Scientist: The target is a DUF3861 family protein from Flavobacteriaceae: MLKRNNTYRLSLESLSLKDELAQSSTIKLAFENHDDIFIIIESLKEKNPFGDKNQAVEFAIGIKLFTEVMIRNRKHPLFEDFFSRGPDLYEKN

The starting minibinder is: SEETEEETERLARVALRLVKYYSEKGSSPAVTAMNALAAITRSPDPEEAYERVSSRLKDEKVKEALKAFFAYYEAAGPRSDFGRVLRMMAEGQ

Colleague: All structures and binding changes here are computed predictions, not laboratory measurements.

Scientist: Is a binder variant with arginine 10 to methionine and tyrosine 22 to glutamate worth synthesizing for tighter binding?

Colleague: No, it is predicted to bind worse. The two positions lose their hydrogen bonds to the target backbone at Tyr90 and Asp81, respectively, and other polar contacts with those residues disappear too. Either mutation could be responsible.

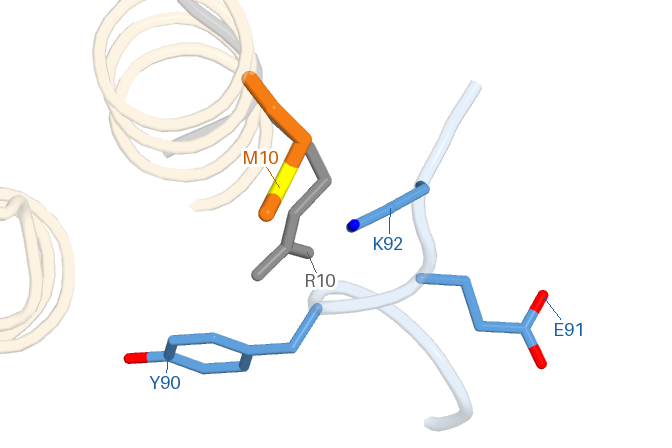
Arginine 10 to methionine, with the old side chain gray, the new one orange, and target Tyr90, Glu91 and Lys92 blue. The close-ups each come from a single predicted structure, whose polar contacts are dashed; the text counts only contacts that most of the models share.

Scientist: Could alanine 68 to proline cost the binder some of its grip?

Colleague: No, the predicted grip stays about the same. Proline rests against target Phe50 and Phe59 as alanine does. The starting design remains the current lead.

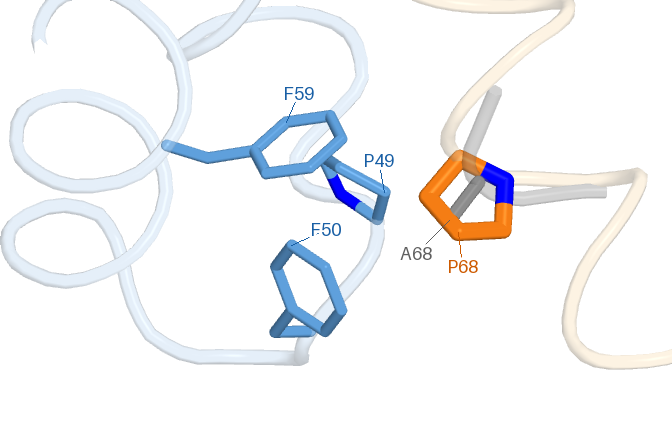
Alanine 68 to proline, with target Pro49, Phe50 and Phe59.

Scientist: Can I order glutamate 7 to arginine, alanine 71 to isoleucine and glutamate 91 to aspartate without losing binding?

Colleague: No, binding is expected to drop. Ile71 gains firmer contact with target Lys47, position 91 loses a glancing touch on target Arg85, and position 7 has no stable partner either way. These contacts don't explain the decline.

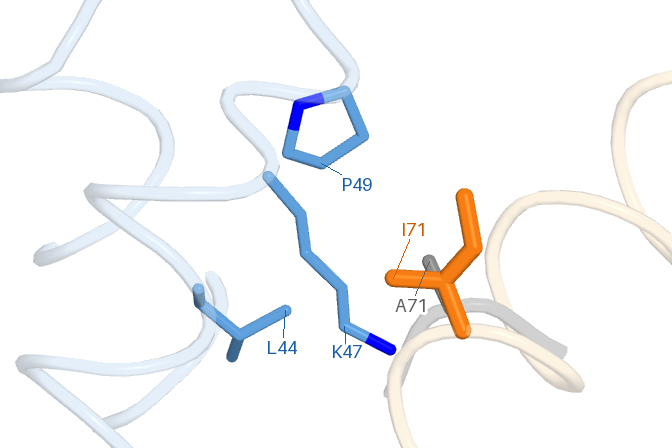
Alanine 71 to isoleucine, with target Leu44, Lys47 and Pro49.

Scientist: Is alanine 90 to phenylalanine worth making?

Colleague: No, predicted binding is far worse. The ring still meets target Tyr90, but binder Arg10, Arg17 and Ala39 lose their hydrogen bonds to the target's Leu89 and Tyr90 stretch. The extra bulk may displace that segment.

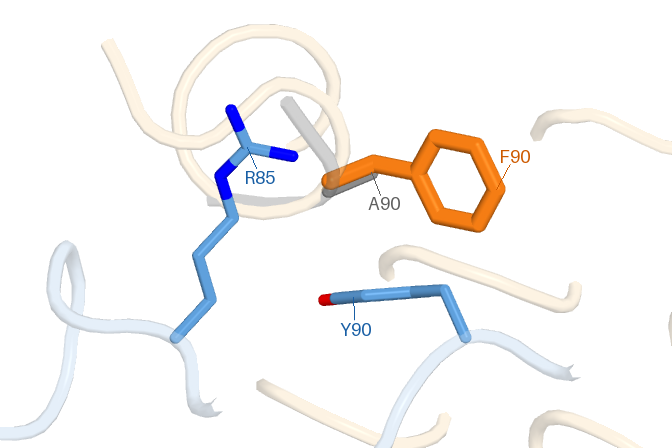
Alanine 90 to phenylalanine, with target Arg85 and Tyr90.

Scientist: Could arginine 17 to glutamate loosen the grip?

Colleague: Yes, the modelled grip loosens. Glutamate touches target Leu89 but cannot donate arginine's hydrogen bond to its backbone. Nearby contacts shift and binder Tyr22 lets go of target Asp81, suggesting that the disturbance spreads.

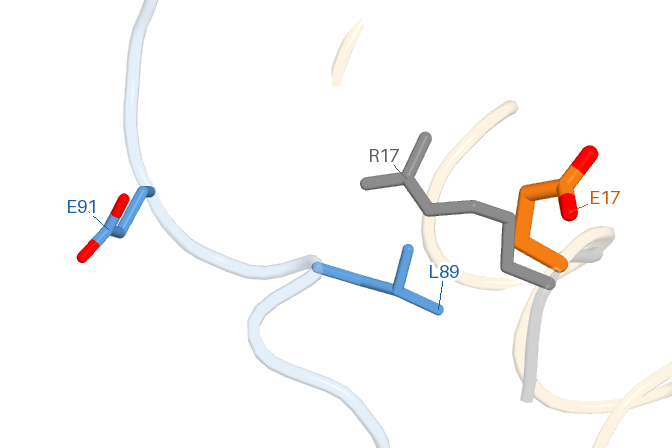
Arginine 17 to glutamate, with target Leu89 and Glu91.

Scientist: Can I safely order alanine 76 to glutamine with methionine 89 to tyrosine?

Colleague: No, predicted binding falls sharply, and no reliable bound arrangement emerges. In the current lead, Ala76 sits against target Ile40, and Met89 against target Phe82 and Phe83. Larger, more polar replacements may fit these hydrophobic spots poorly, though their effects can't be separated.

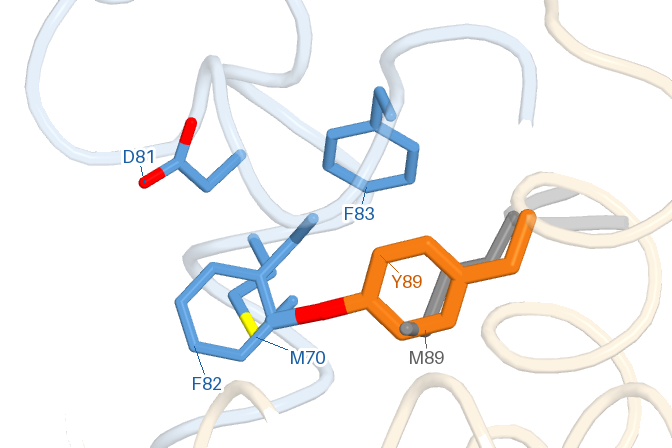
Methionine 89 to tyrosine, with target Met70, Phe82 and Phe83.

Scientist: Is valine 31 to histidine with glutamate 74 to tyrosine worth synthesizing?

Colleague: No, it is expected to bind far worse, and its placement is uncertain. Val31 normally contacts target Phe82, while Glu74 forms a salt bridge with target Lys47. Disturbing either the nonpolar contact or the charge pair could account for this.

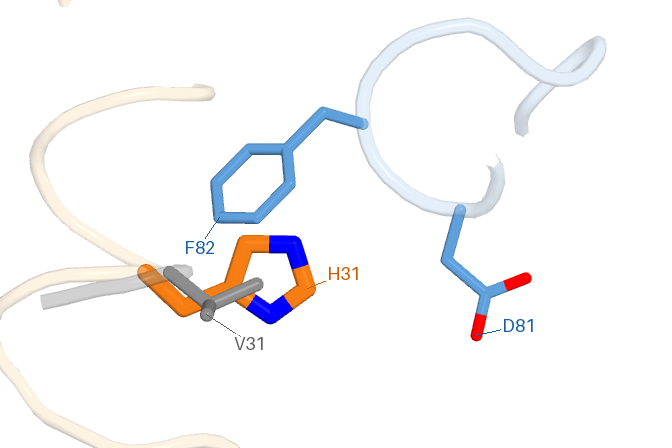
Valine 31 to histidine, with target Asp81 and Phe82.

Scientist: Could tyrosine 22 to phenylalanine cost some grip?

Colleague: Yes, the predicted grip loosens greatly. Without its hydroxyl, the ring loses the hydrogen bond to target Asp81's backbone and only grazes that residue and Ser84. Binder Gln93 also loses its bond to target Arg74. The hydroxyl appears to be an anchor in this design.

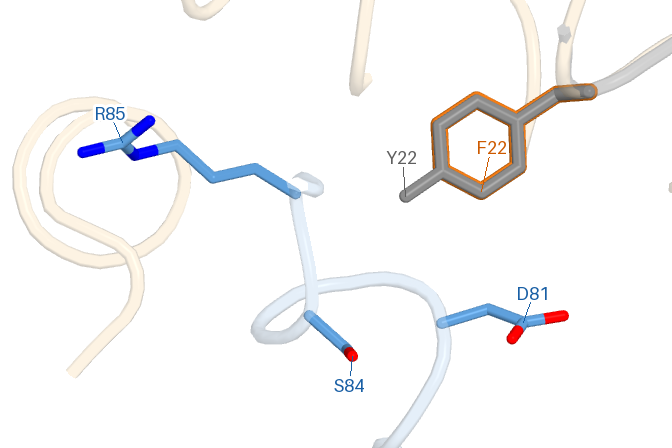
Tyrosine 22 to phenylalanine, with target Asp81, Ser84 and Arg85.

Scientist: Can I order glutamate 7 to alanine with arginine 10 to glutamine without worry?

Colleague: No, computed binding drops. Position 7 still lacks a stable partner, while Gln10 gives up arginine's bond to the target's Tyr90 backbone and its contact with target Lys92. Binder Tyr22's hydrogen bond goes too. Losing Arg10 is the likelier cause, but isn't tested alone.

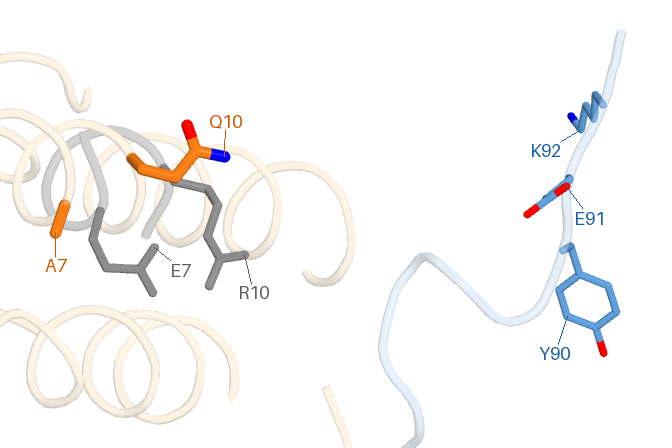
Arginine 10 to glutamine and glutamate 7 to alanine, with target Tyr90, Glu91 and Lys92.

Scientist: Is serine 27 to lysine worth making for tighter binding?

Colleague: Yes, predicted binding improves, and this variant becomes the current lead. The loop residue trades a hydrogen bond with target Asp81 for a salt bridge and packing against it. Binder Tyr22 and Lys25 release that aspartate, so Lys27 seems to take over their job.

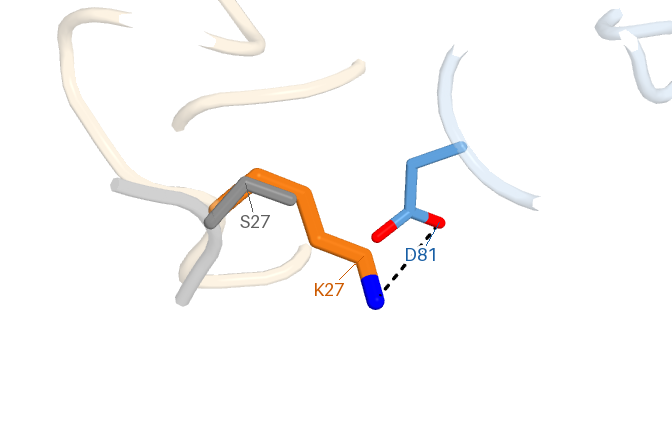
Serine 27 to lysine, with target Asp81.

Scientist: Could methionine 34 to arginine with alanine 76 to lysine weaken the hold?

Colleague: Yes, the predicted hold is much weaker, with no dependable model of the complex. Met34 and Ala76 lie against target Phe82 and Ile40 in the current lead. Burying a charge at either hydrophobic spot is plausibly costly.

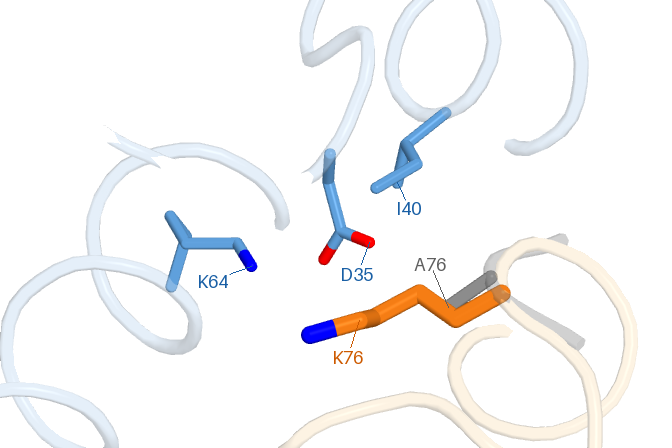
Alanine 76 to lysine, with target Asp35, Ile40 and Lys64.

Scientist: Can I order arginine 84 to valine with glycine 92 to histidine and keep binding?

Colleague: No, binding is expected to fall. Val84 retains contact with target Ile71, and His92 adds hydrogen bonds to the target backbone at Phe83 and Gly86. But binder Arg10, Leu18 and Ala39 lose interactions with target Tyr90, which may outweigh those gains.

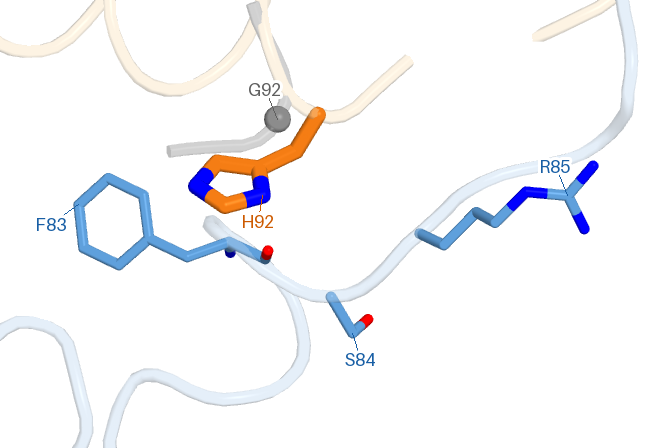
Glycine 92 to histidine, with target Phe83, Ser84 and Arg85.

Scientist: Is asparagine 35 to glutamate with serine 80 to tyrosine worth synthesizing?

Colleague: No, predicted binding is far worse, and the binder can't be placed reliably. Asn35 hydrogen-bonds to target Asp81's backbone, whereas glutamate lacks a side-chain donor and might repel the aspartate. Ser80 only brushes target Asp35, but a bulky ring in that loop could also contribute.

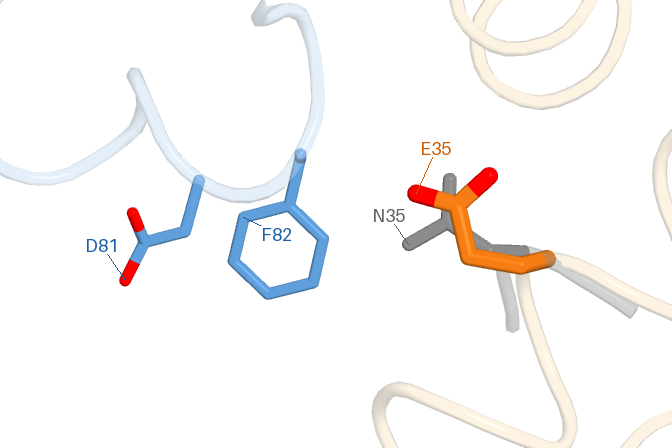
Asparagine 35 to glutamate, with target Asp81 and Phe82.

Scientist: Could asparagine 35 to lysine with alanine 75 to serine cost some grip?

Colleague: No, the modelled grip tightens, and both join Lys27 in the current lead. Lys35 bonds to the target backbone at Phe82 and Ser84 instead of Asp81. Ser75 replaces alanine's packing with a hydrogen bond to target Ser43 and contact with target Ile40. Binder Leu18 and Tyr22 now reach target Pro87, though binder Arg17 loses its hydrogen bond. Either mutation may drive the gain.

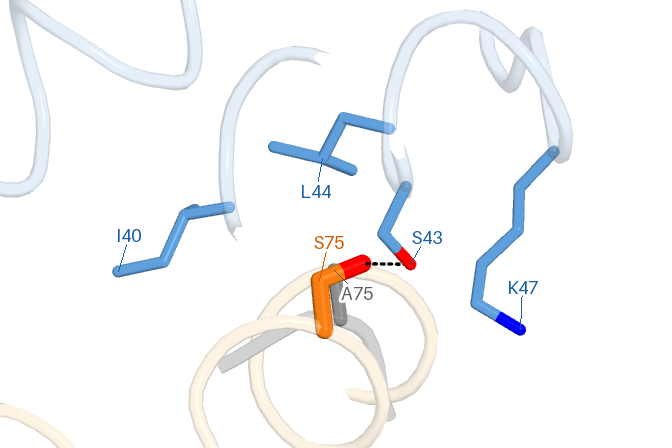
Alanine 75 to serine, with target Ile40, Ser43, Leu44 and Lys47.

Scientist: Can I safely order valine 31 to alanine with tyrosine 72 to arginine?

Colleague: No, predicted binding drops steeply, leaving no trustworthy pose. Tyr72 nestles among target Ile40, Leu44, Phe59, Ala60 and Ile63, probably a poor home for a charge. Shortening Val31 may also weaken contact with target Asp81 and Phe82.

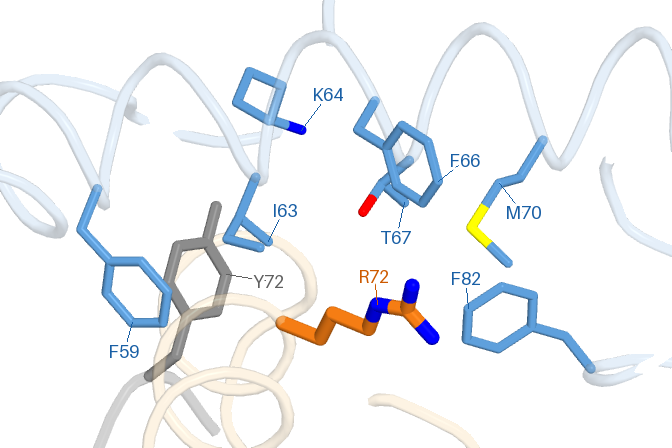
Tyrosine 72 to arginine, laid onto the earlier design's pose, with target Phe59, Ile63, Lys64 and Thr67.

Scientist: Is lysine 35 to arginine with arginine 84 to glutamine worth making?

Colleague: Probably not; predicted binding looks unchanged, so the current lead stays. Arg35 keeps lysine's contacts and adds hydrogen bonds to target Asp81 and Ser84, while Gln84 still touches target Ile71. Extra hydrogen bonds need not bring a gain.

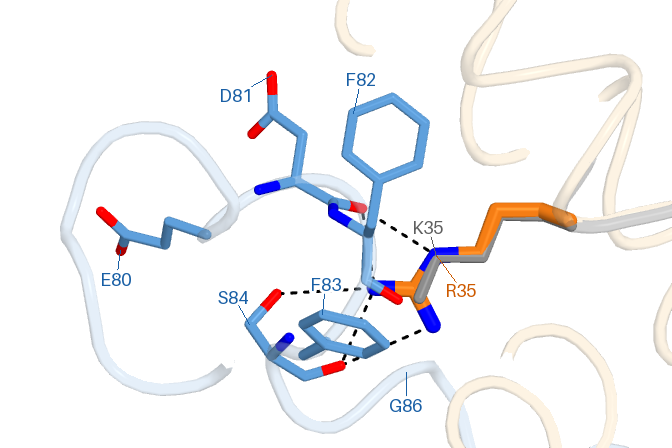
Lysine 35 to arginine, with target Asp81, Phe82 and Ser84.

Scientist: Could alanine 68 to proline, alanine 71 to tyrosine and methionine 89 to isoleucine together loosen the grip?

Colleague: No, the predicted grip tightens, and all three are kept. Pro68 adds target Pro49 to its contacts, Tyr71 lies against target Lys47 and Pro49 where alanine hardly reaches, and Ile89 stays on target Phe82 and Phe83. Binder Tyr72 loses its bond to target Ala60. Broader packing around Pro49 may help, but proline alone makes little difference earlier, so the gain probably involves the other mutations.

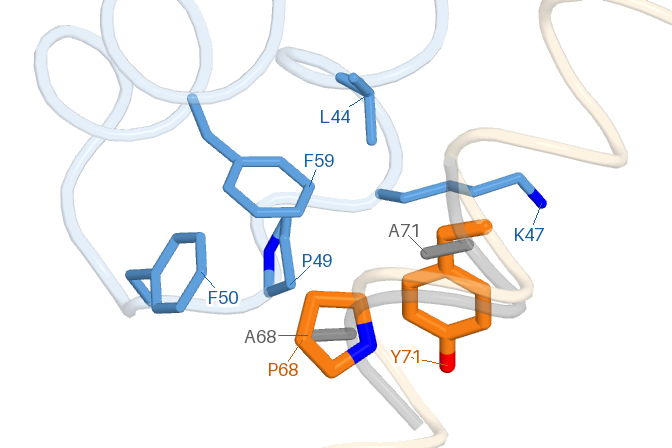
Alanine 68 to proline and alanine 71 to tyrosine, with target Lys47, Pro49, Phe50 and Phe59.

Scientist: Which design is best overall?

Colleague: That variant, carrying Lys27, Lys35, Pro68, Tyr71, Ser75 and Ile89. It is predicted to bind far better than the start, with a confidently modelled interface: SEETEEETERLARVALRLVKYYSEKGKSPAVTAMKALAAITRSPDPEEAYERVSSRLKDEKVKEALKPFFYYYESAGPRSDFGRVLRMIAEGQ

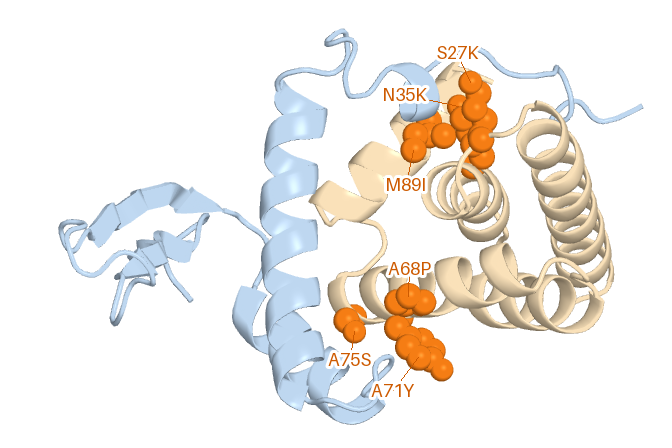
The final complex, with the target pale blue, the binder pale orange and side chains that differ from the start as orange spheres.

Scientist: So what does this target want from a binder?

Colleague: The predictions favor nonpolar packing on two patches. Binder Phe69, Tyr72 and a small Ala76 cover the target surface around Ile40, Phe59 and Ile63, bordered by binder Pro68, Tyr71, Ser75 and the salt-bridging Glu74. Binder Val31, Met34 and Ile89 cover target Phe82, with Ile89 also reaching Phe83.

They also favor positively charged hydrogen-bond donors: lysine at binder position 27 for target Asp81, lysine or arginine at 35 for the neighboring target backbone, and arginine at 10 for the backbone of target Tyr90. Binder position 90 does better as alanine than as a bulky ring.

The predictions discourage glutamate at binder positions 17, 22 and 35, and removing Tyr22's hydroxyl, at least while it holds target Asp81. They also disfavor charged or large polar replacements at binder positions 31, 34, 72, 76 and 89. Many of these preferences rest on combined mutations, so the clearest evidence is for binder positions 17, 22, 27 and 90, where a single mutation changes predicted binding.